The site on the flagellar biosynthesis protein FlgN from Oceanobacillus is a long helical surface where nonpolar side chains lie among charged and polar ones. A binder has to cover the former without stranding the latter away from water. All structures and outcomes here are computed predictions, and none comes from an experiment.

Target sequence: MSEKIISAINKLLVMHQEILELSKEKTVEIKDGHIDDLQSLLVKERKLARKLQHCEEERMQVVQEWALEVKLSNPTPTISEIIDYIDEDKQEELLTIATSLTDTIKEFKRQEQLNQVLLNESMKFVQLSLDLMSPTIKTMNYGSGKETKDTSRSVFDSKA

Starting minibinder: FPNEERTKELEPILAALERMVTEEGYDSPLLQAIIKFLKMFLPHNKVASEIFKIEAKINKLLGQ

Computed backbone of the complex, before any changes:
């Protein structure tokens, strides 16, 4: 019974460790400007995100079924609520895995926030390029088959 | 994250840039580089947001 909960949380930890390592690889590729390599990492990340979502759905179901079996009034208990019902030899294992998962999530958030900052710096150069390419881009290509709409200035020209 | 509003603004711009290449025959190294970057930048923001939403549920379990 408690083994299913520990297993489900351990799967979340392993998935987050993989996602964290991928996030560190993204940082390298962003800094080096390797867009093709970064795109390959994003494909892997999307697959890992789908696996993570599946693992979390399984964890929610396992915990809910356990809460019903032990007749807990809260169908979505926290680790602190679960730990009171688990054998002492399993309590240390659960707390260790939950602590590792907490730390890994925090580290991923920090790594991914760094990636966001680095990408936003690169986006500034793209935004400048878009601003210099005439507002005609925004107006000309929204209309089907109408490319000669105008040559007038737009939002992009206001920055040039 | 402040990029979510920018992402919504950039999606129609990317579509317009792609039409310039495919329908209008505008094909330059600069335009291709911009398209390539946006095709990476937009999904990056979406995948990160998806992971953070899953983490919010996990953090409820963890009491965080």
């Amino acid at each position: 019974m408690s083994e299913k909960i520990i297993s489900a949380i351990n799967k979340l930890l392993v998935m987050h460790q993989e996602i964290l390592e991928l996030s560190k690889e993204k940082t390298v590729e962003i800094k080096d400007g390797h867009i093709d390599d970064l795109q390959s990492l994003l494909v892997k990340e999307r697959k890992l995100a789908r696996k993570l979502q599946h693992c979390e759905e399984e964890r929610m179901q396992v915990v809910q079924e356990w809460a019903l079996e032990v007749k807990l009034s809260n169908p979505t208990p926290t680790i602190s609520e679960i730990i009171d019902y688990i054998d002492e030899d399993k309590q240390e294992e659960l707390l260790t895995i939950a602590t590792s998962l907490t730390d890994t999530i925090k580290e991923f958030k920090r790594q991914e926030q760094l990636n966001q900052v680095l990408l936003n710096e690169s986006m500034k150069f793209v935004q400048l390029s878009l601003d210099l390419m005439s507002p005609t881009i925004k107006t000309m290509n929204y209309g089907s088959g109408k490319e000669t709409k105008d040559t007038s200035r737009s939002v992009f020209d206001s920055k040039a | 994250f402040p990029n979510e509003e920018r992402t919504k603004e950039l999606e129609p711009i990317l579509a317009a840039l792609e039409r310039m290449v495919t329908e209008e025959g505008y094909d330059s190294p600069l335009l291709q580089a911009i398209i390539k970057f946006l095709k990476m930048f937009l999904p990056h923001n979406k995948v990160a947001s998806e992971i953070f939403k899953i983490e919010a549920k996990i953090n409820k379990l963890l009491g965080q």

The binder has 64 residues and two helices. Each step alters the incumbent, the best design so far, and is compared with it.

## Step 1: L17R and F41K

Binder L17, in the first helix, touches target L130 and I137, while F41, in the second, lies against target L119 and M123. Replacing both brings a large predicted loss. No reliable pose emerges, probably because charges suit these nonpolar patches badly, though the replacements cannot be judged separately.

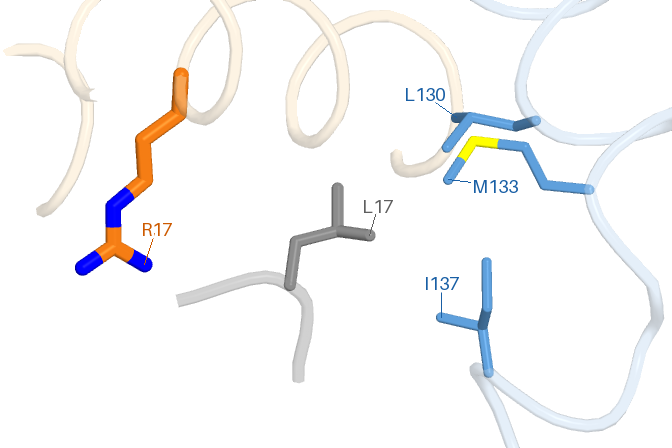
L17R near target L130, M133 and I137, with the variant laid onto the earlier pose (old side chain gray, new orange, target blue). Only one of the repeated predictions is pictured each time, with dashes for its possible hydrogen bonds; the text goes by what most predictions agree on, which may be fewer bonds.

## Step 2: H44Y

In the second helix, H44 hydrogen-bonds to target K26 and E112 and rests against K26, L42 and L119. The tyrosine variant is a better predicted binder and becomes the incumbent. Its partners are unchanged, while binder F1 loses target Q113. The larger ring may fill the space better while still offering a polar tip.

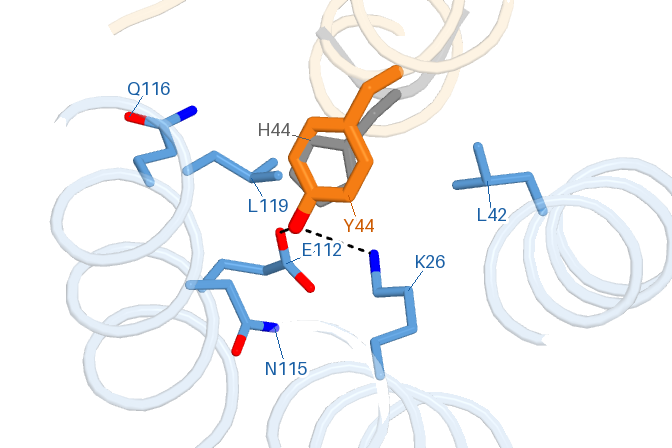
H44Y with target K26, L42, E112 and L119.

## Step 3: L38F

Binder L38, in the second helix, contacts target M123. Phenylalanine here gives a predicted loss. The ring adds target V126 and L130, but binder L10 and I13 lose target M123 and L130, respectively, suggesting that the bulk displaces the first helix.

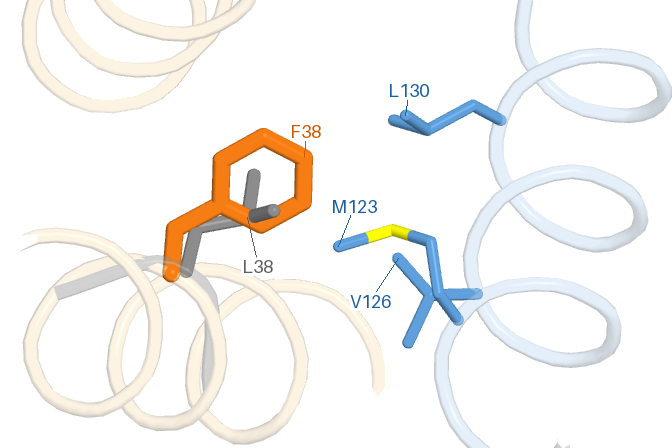
L38F with target M123, V126 and L130.

## Step 4: R6Q and Y44D

R6, in the first helix, hydrogen-bonds to target N120, and Y44 links target K26 and E112. The double variant is a far poorer predicted binder. Q6 has no stable partner. D44 keeps target L42 and forms a salt bridge with R46, but gives up K26, E112 and L119. Aspartate is plausibly too short, and may be repelled by E112, though its effect is not isolated.

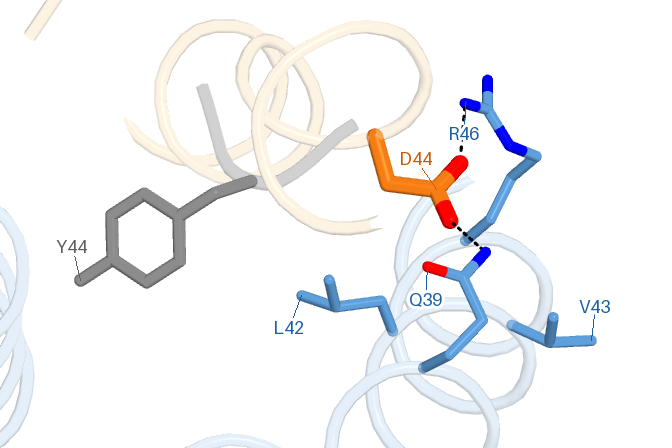
Y44D with target Q39, L42, V43 and R46, the old binder laid onto the new pose.

## Step 5: L30V and E55D

Both positions lie in the second helix: L30 grazes target S129, and E55 hydrogen-bonds to target H16 while lying against I105 and F108. Predicted binding is essentially unchanged, so the incumbent stays. V30 makes no lasting contact, and the shorter D55 loses F108 but keeps the bond to H16, which may matter more.

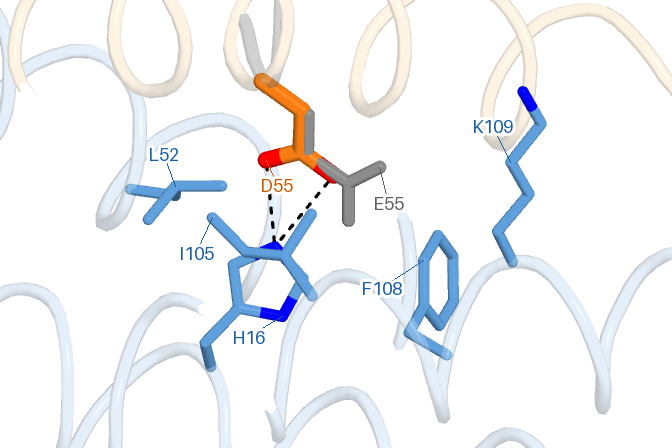
E55D with target H16, I105 and F108.

## Step 6: E55Q

This replacement removes the charge from E55, the partner of target H16, I105 and F108. The result is neither a predicted gain nor a loss, and it is not retained. Glutamine preserves every contact, so the position appears to need no negative charge.

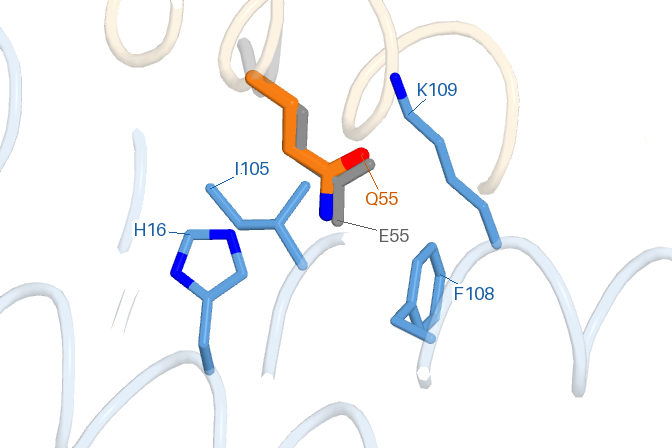
E55Q with target H16, I105, F108 and K109.

## Step 7: L17W and K39Q

In the incumbent, L17 only brushes target L130 and M133, and K39, in the second helix, only brushes target Q39. Together the replacements make a poorer predicted binder. The glutamine remains marginal. W17 settles on target L130, which binder I13 loses and I34 gains, so the large indole may disturb the neighbouring packing.

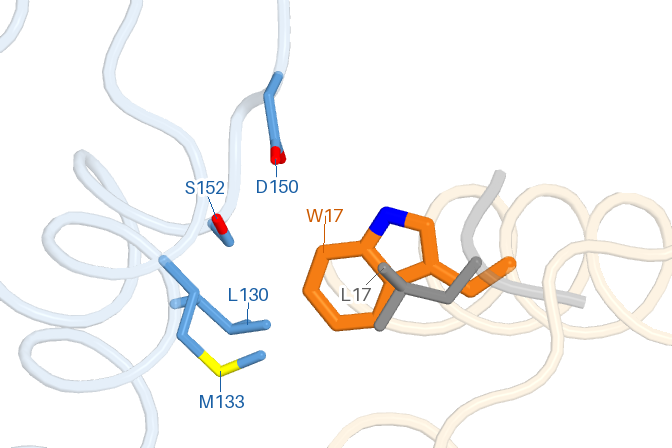
L17W with target L130, M133, D150 and S152.

## Step 8: F37E and Y44F

F37, in the second helix, covers target I35, S122, M123 and V126, and the Y44 hydroxyl serves target K26 and E112. A large predicted loss follows, with no dependable pose. Burying a carboxylate in a mostly nonpolar patch and deleting the hydroxyl could each be costly, and their shares are unknown.

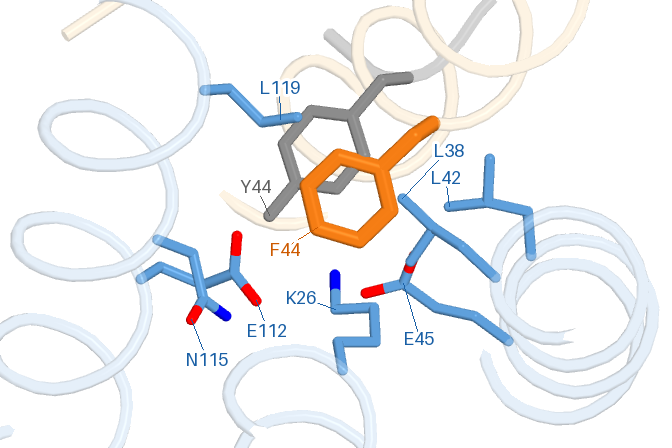
Y44F near target K26, L42, E112 and L119, with the variant laid onto the earlier pose.

## Step 9: I54T

Further along the second helix, I54 meets target L52, Q53 and E56. Threonine leaves predicted binding about level and is not adopted. It loses Q53, while binder K57 picks up target E56 and M60. These partly polar surroundings seem to tolerate a smaller, more polar residue.

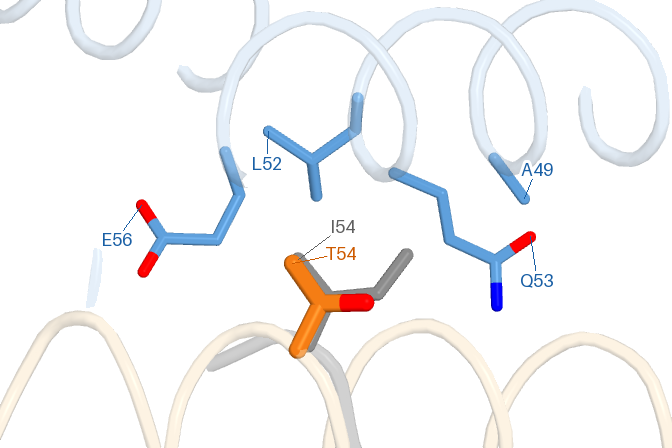
I54T with target A49, L52, Q53 and E56.

## Step 10: I51S

One turn earlier, I51 sits against target E45, A49 and F108. The serine variant is a poorer predicted binder. S51 scarcely reaches E45 and A49, binder F52 loses target F108 and E112, and binder E55 loses its bond to target H16. Isoleucine's bulk probably seats this whole stretch of helix.

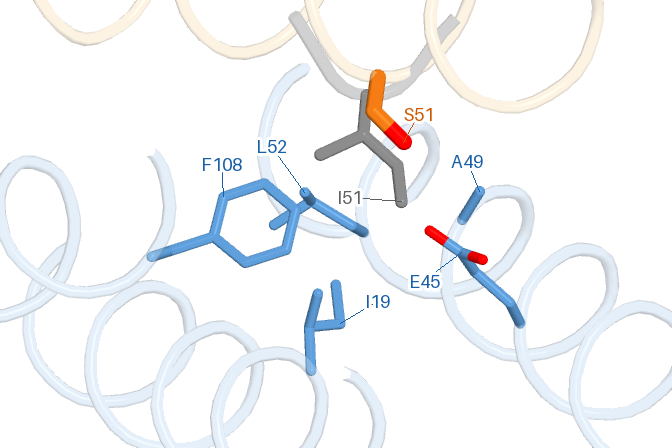
I51S with target E45, A49 and F108.

## Step 11: I34H and M40K

In the second helix, I34 skims target V126, S129, L130 and M133, while M40 lies across target I35, L38, Q39, L42 and L119. The pair produces a predicted loss. H34 hydrogen-bonds to target S129 and K40 forms a salt bridge with target D36, but K40 abandons the leucines and binder Y44 loses its bond to target K26. The new polar links apparently fail to repay the lost packing.

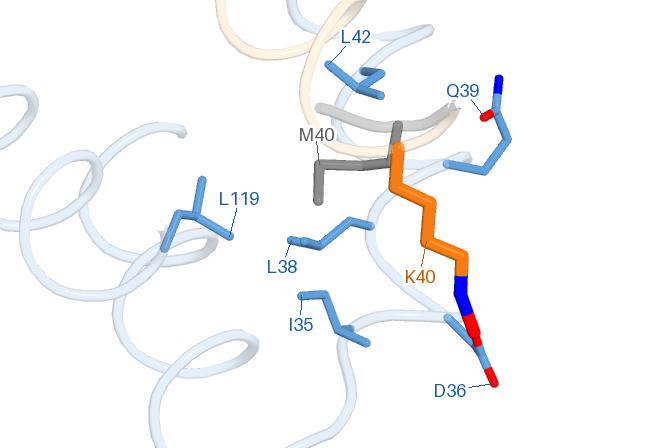
M40K with target I35, D36, L38, L42 and L119.

## Step 12: P43F and E55Q

P43, within the second helix, has no persistent target partner, whereas E55 bonds to target H16. This combination is a better predicted binder, and both replacements enter the incumbent. F43 covers target Q39, L42, V43 and R46, and Q55 keeps the glutamate's contacts. Binder Y44 and N45 gain hydrogen bonds to target N115 and Q116, respectively. Since E55Q alone was neutral, P43F is the likely cause, adding packing and perhaps relieving a helix strained by proline.

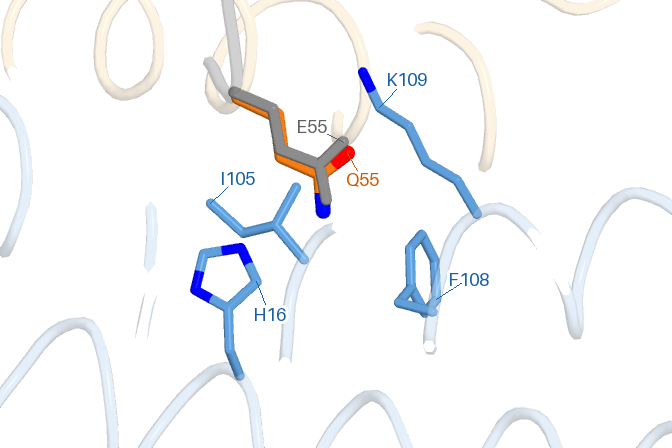
E55Q with target H16, I105 and F108.

## Step 13: R6Q and V47I

R6 bonds to target N120, and V47, in the second helix, touches target E45 and R46. No clear predicted change results, and the incumbent stands. Q6 loses the hydrogen bond, while I47 adds target L42. The tolerance of R6Q here points to Y44D as the main cause of the predicted loss in step 4.

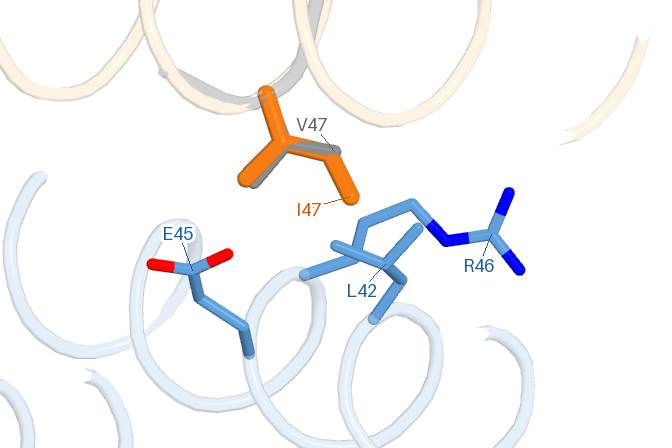
V47I with target L42, E45 and R46.

## Step 14: M40W

M40 now contacts target I35, L38, L42 and L119. With tryptophan, the design is a poorer predicted binder. W40 adds target Q39 and a hydrogen bond to the backbone of target L38, yet binder F37 loses target I35, and F43 loses target Q39 and V43. The rigid ring seems to crowd neighbours that flexible methionine accommodates.

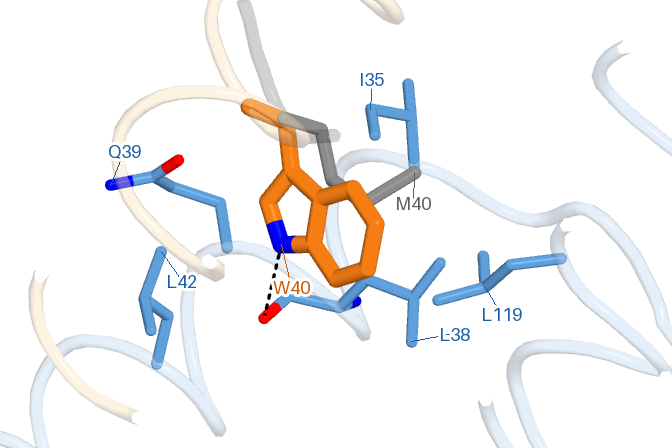
M40W with target I35, L38, Q39, L42 and L119.

## Step 15: V47I

V47, beside target E45 and R46, is now replaced alone. The variant and the incumbent are comparable predicted binders, so valine stays. Isoleucine again reaches target L42, perhaps adding little because binder M40, F43 and Y44 already cover it.

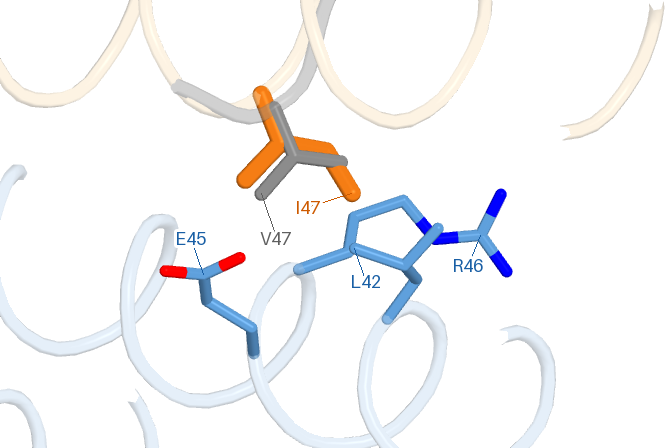
V47I on its own, with target L42, E45 and R46.

## Step 16: N3F and L61F

N3, in the opening loop, has no steady partner. L61, near the second helix's end, touches target I9, R59, T78 and I79, with a backbone hydrogen bond to I79. Predicted binding barely moves, and neither replacement is kept. F3 grazes target Q116. F61 retains the old contacts and adds target V63 and I82, possibly offset by binder L62 losing target T102.

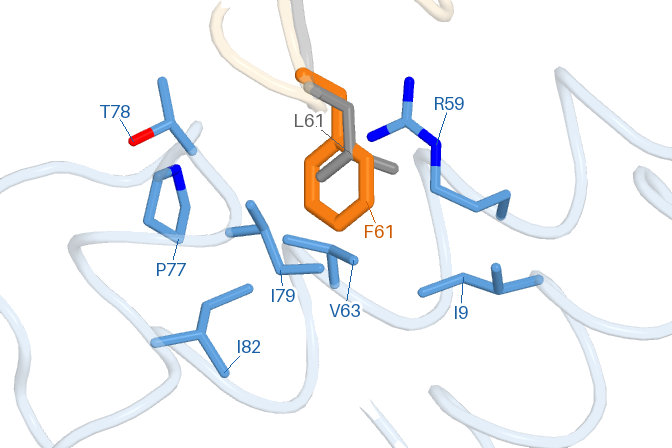
L61F with target I9, R59, V63, I79 and I82.

## Step 17: L31R

L31, early in the second helix, makes only faint contact with target M133. Arginine brings a predicted loss and is discarded. R31 actually contacts M133 more fully, so the contacts do not explain the outcome.

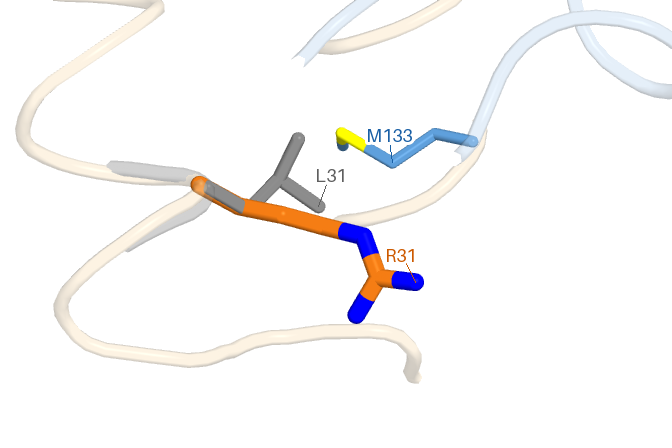
L31R with target M133.

## The resulting design

The best design carries P43F, H44Y and E55Q. It is a far better predicted binder than the starting design, and its interface is modelled with confidence.

Final sequence: FPNEERTKELEPILAALERMVTEEGYDSPLLQAIIKFLKMFLFYNKVASEIFKIQAKINKLLGQ

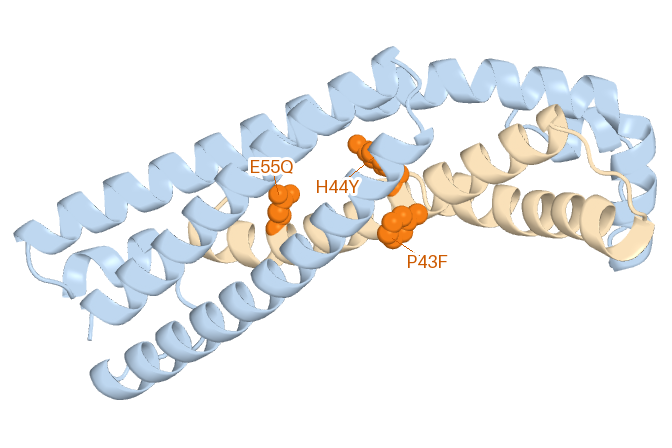
The final complex, with the target pale blue, the binder pale orange and side chains that differ from the start as orange spheres.

## What the target asks of a binder

The predictions favor an interface carried mainly by the second helix. Binder F37, L38, M40 and F41 supply nonpolar cover for target I35, L42, L119, M123 and V126, though evidence for F37 and F41 comes only from paired replacements. Position 43 suits an aromatic ring over target L42 and V43. Position 44 suits tyrosine, whose ring packs while its hydroxyl reaches the polar group of target K26, E112 and N115.

Further along, position 51 needs hydrophobic bulk against target A49 and F108. Position 55 keeps a hydrogen bond to target H16 with either an acid or an amide. Binder F52, I58 and L62 extend the nonpolar contact but are untested, and positions 47, 54 and 61 tolerate the replacements tried.

The predictions argue against charges facing the nonpolar patches, against shrinking positions 44 or 51, and against bulky rings at 38, 40 and possibly 17. Added contacts appear most useful where they cover open target surface without displacing a neighbour.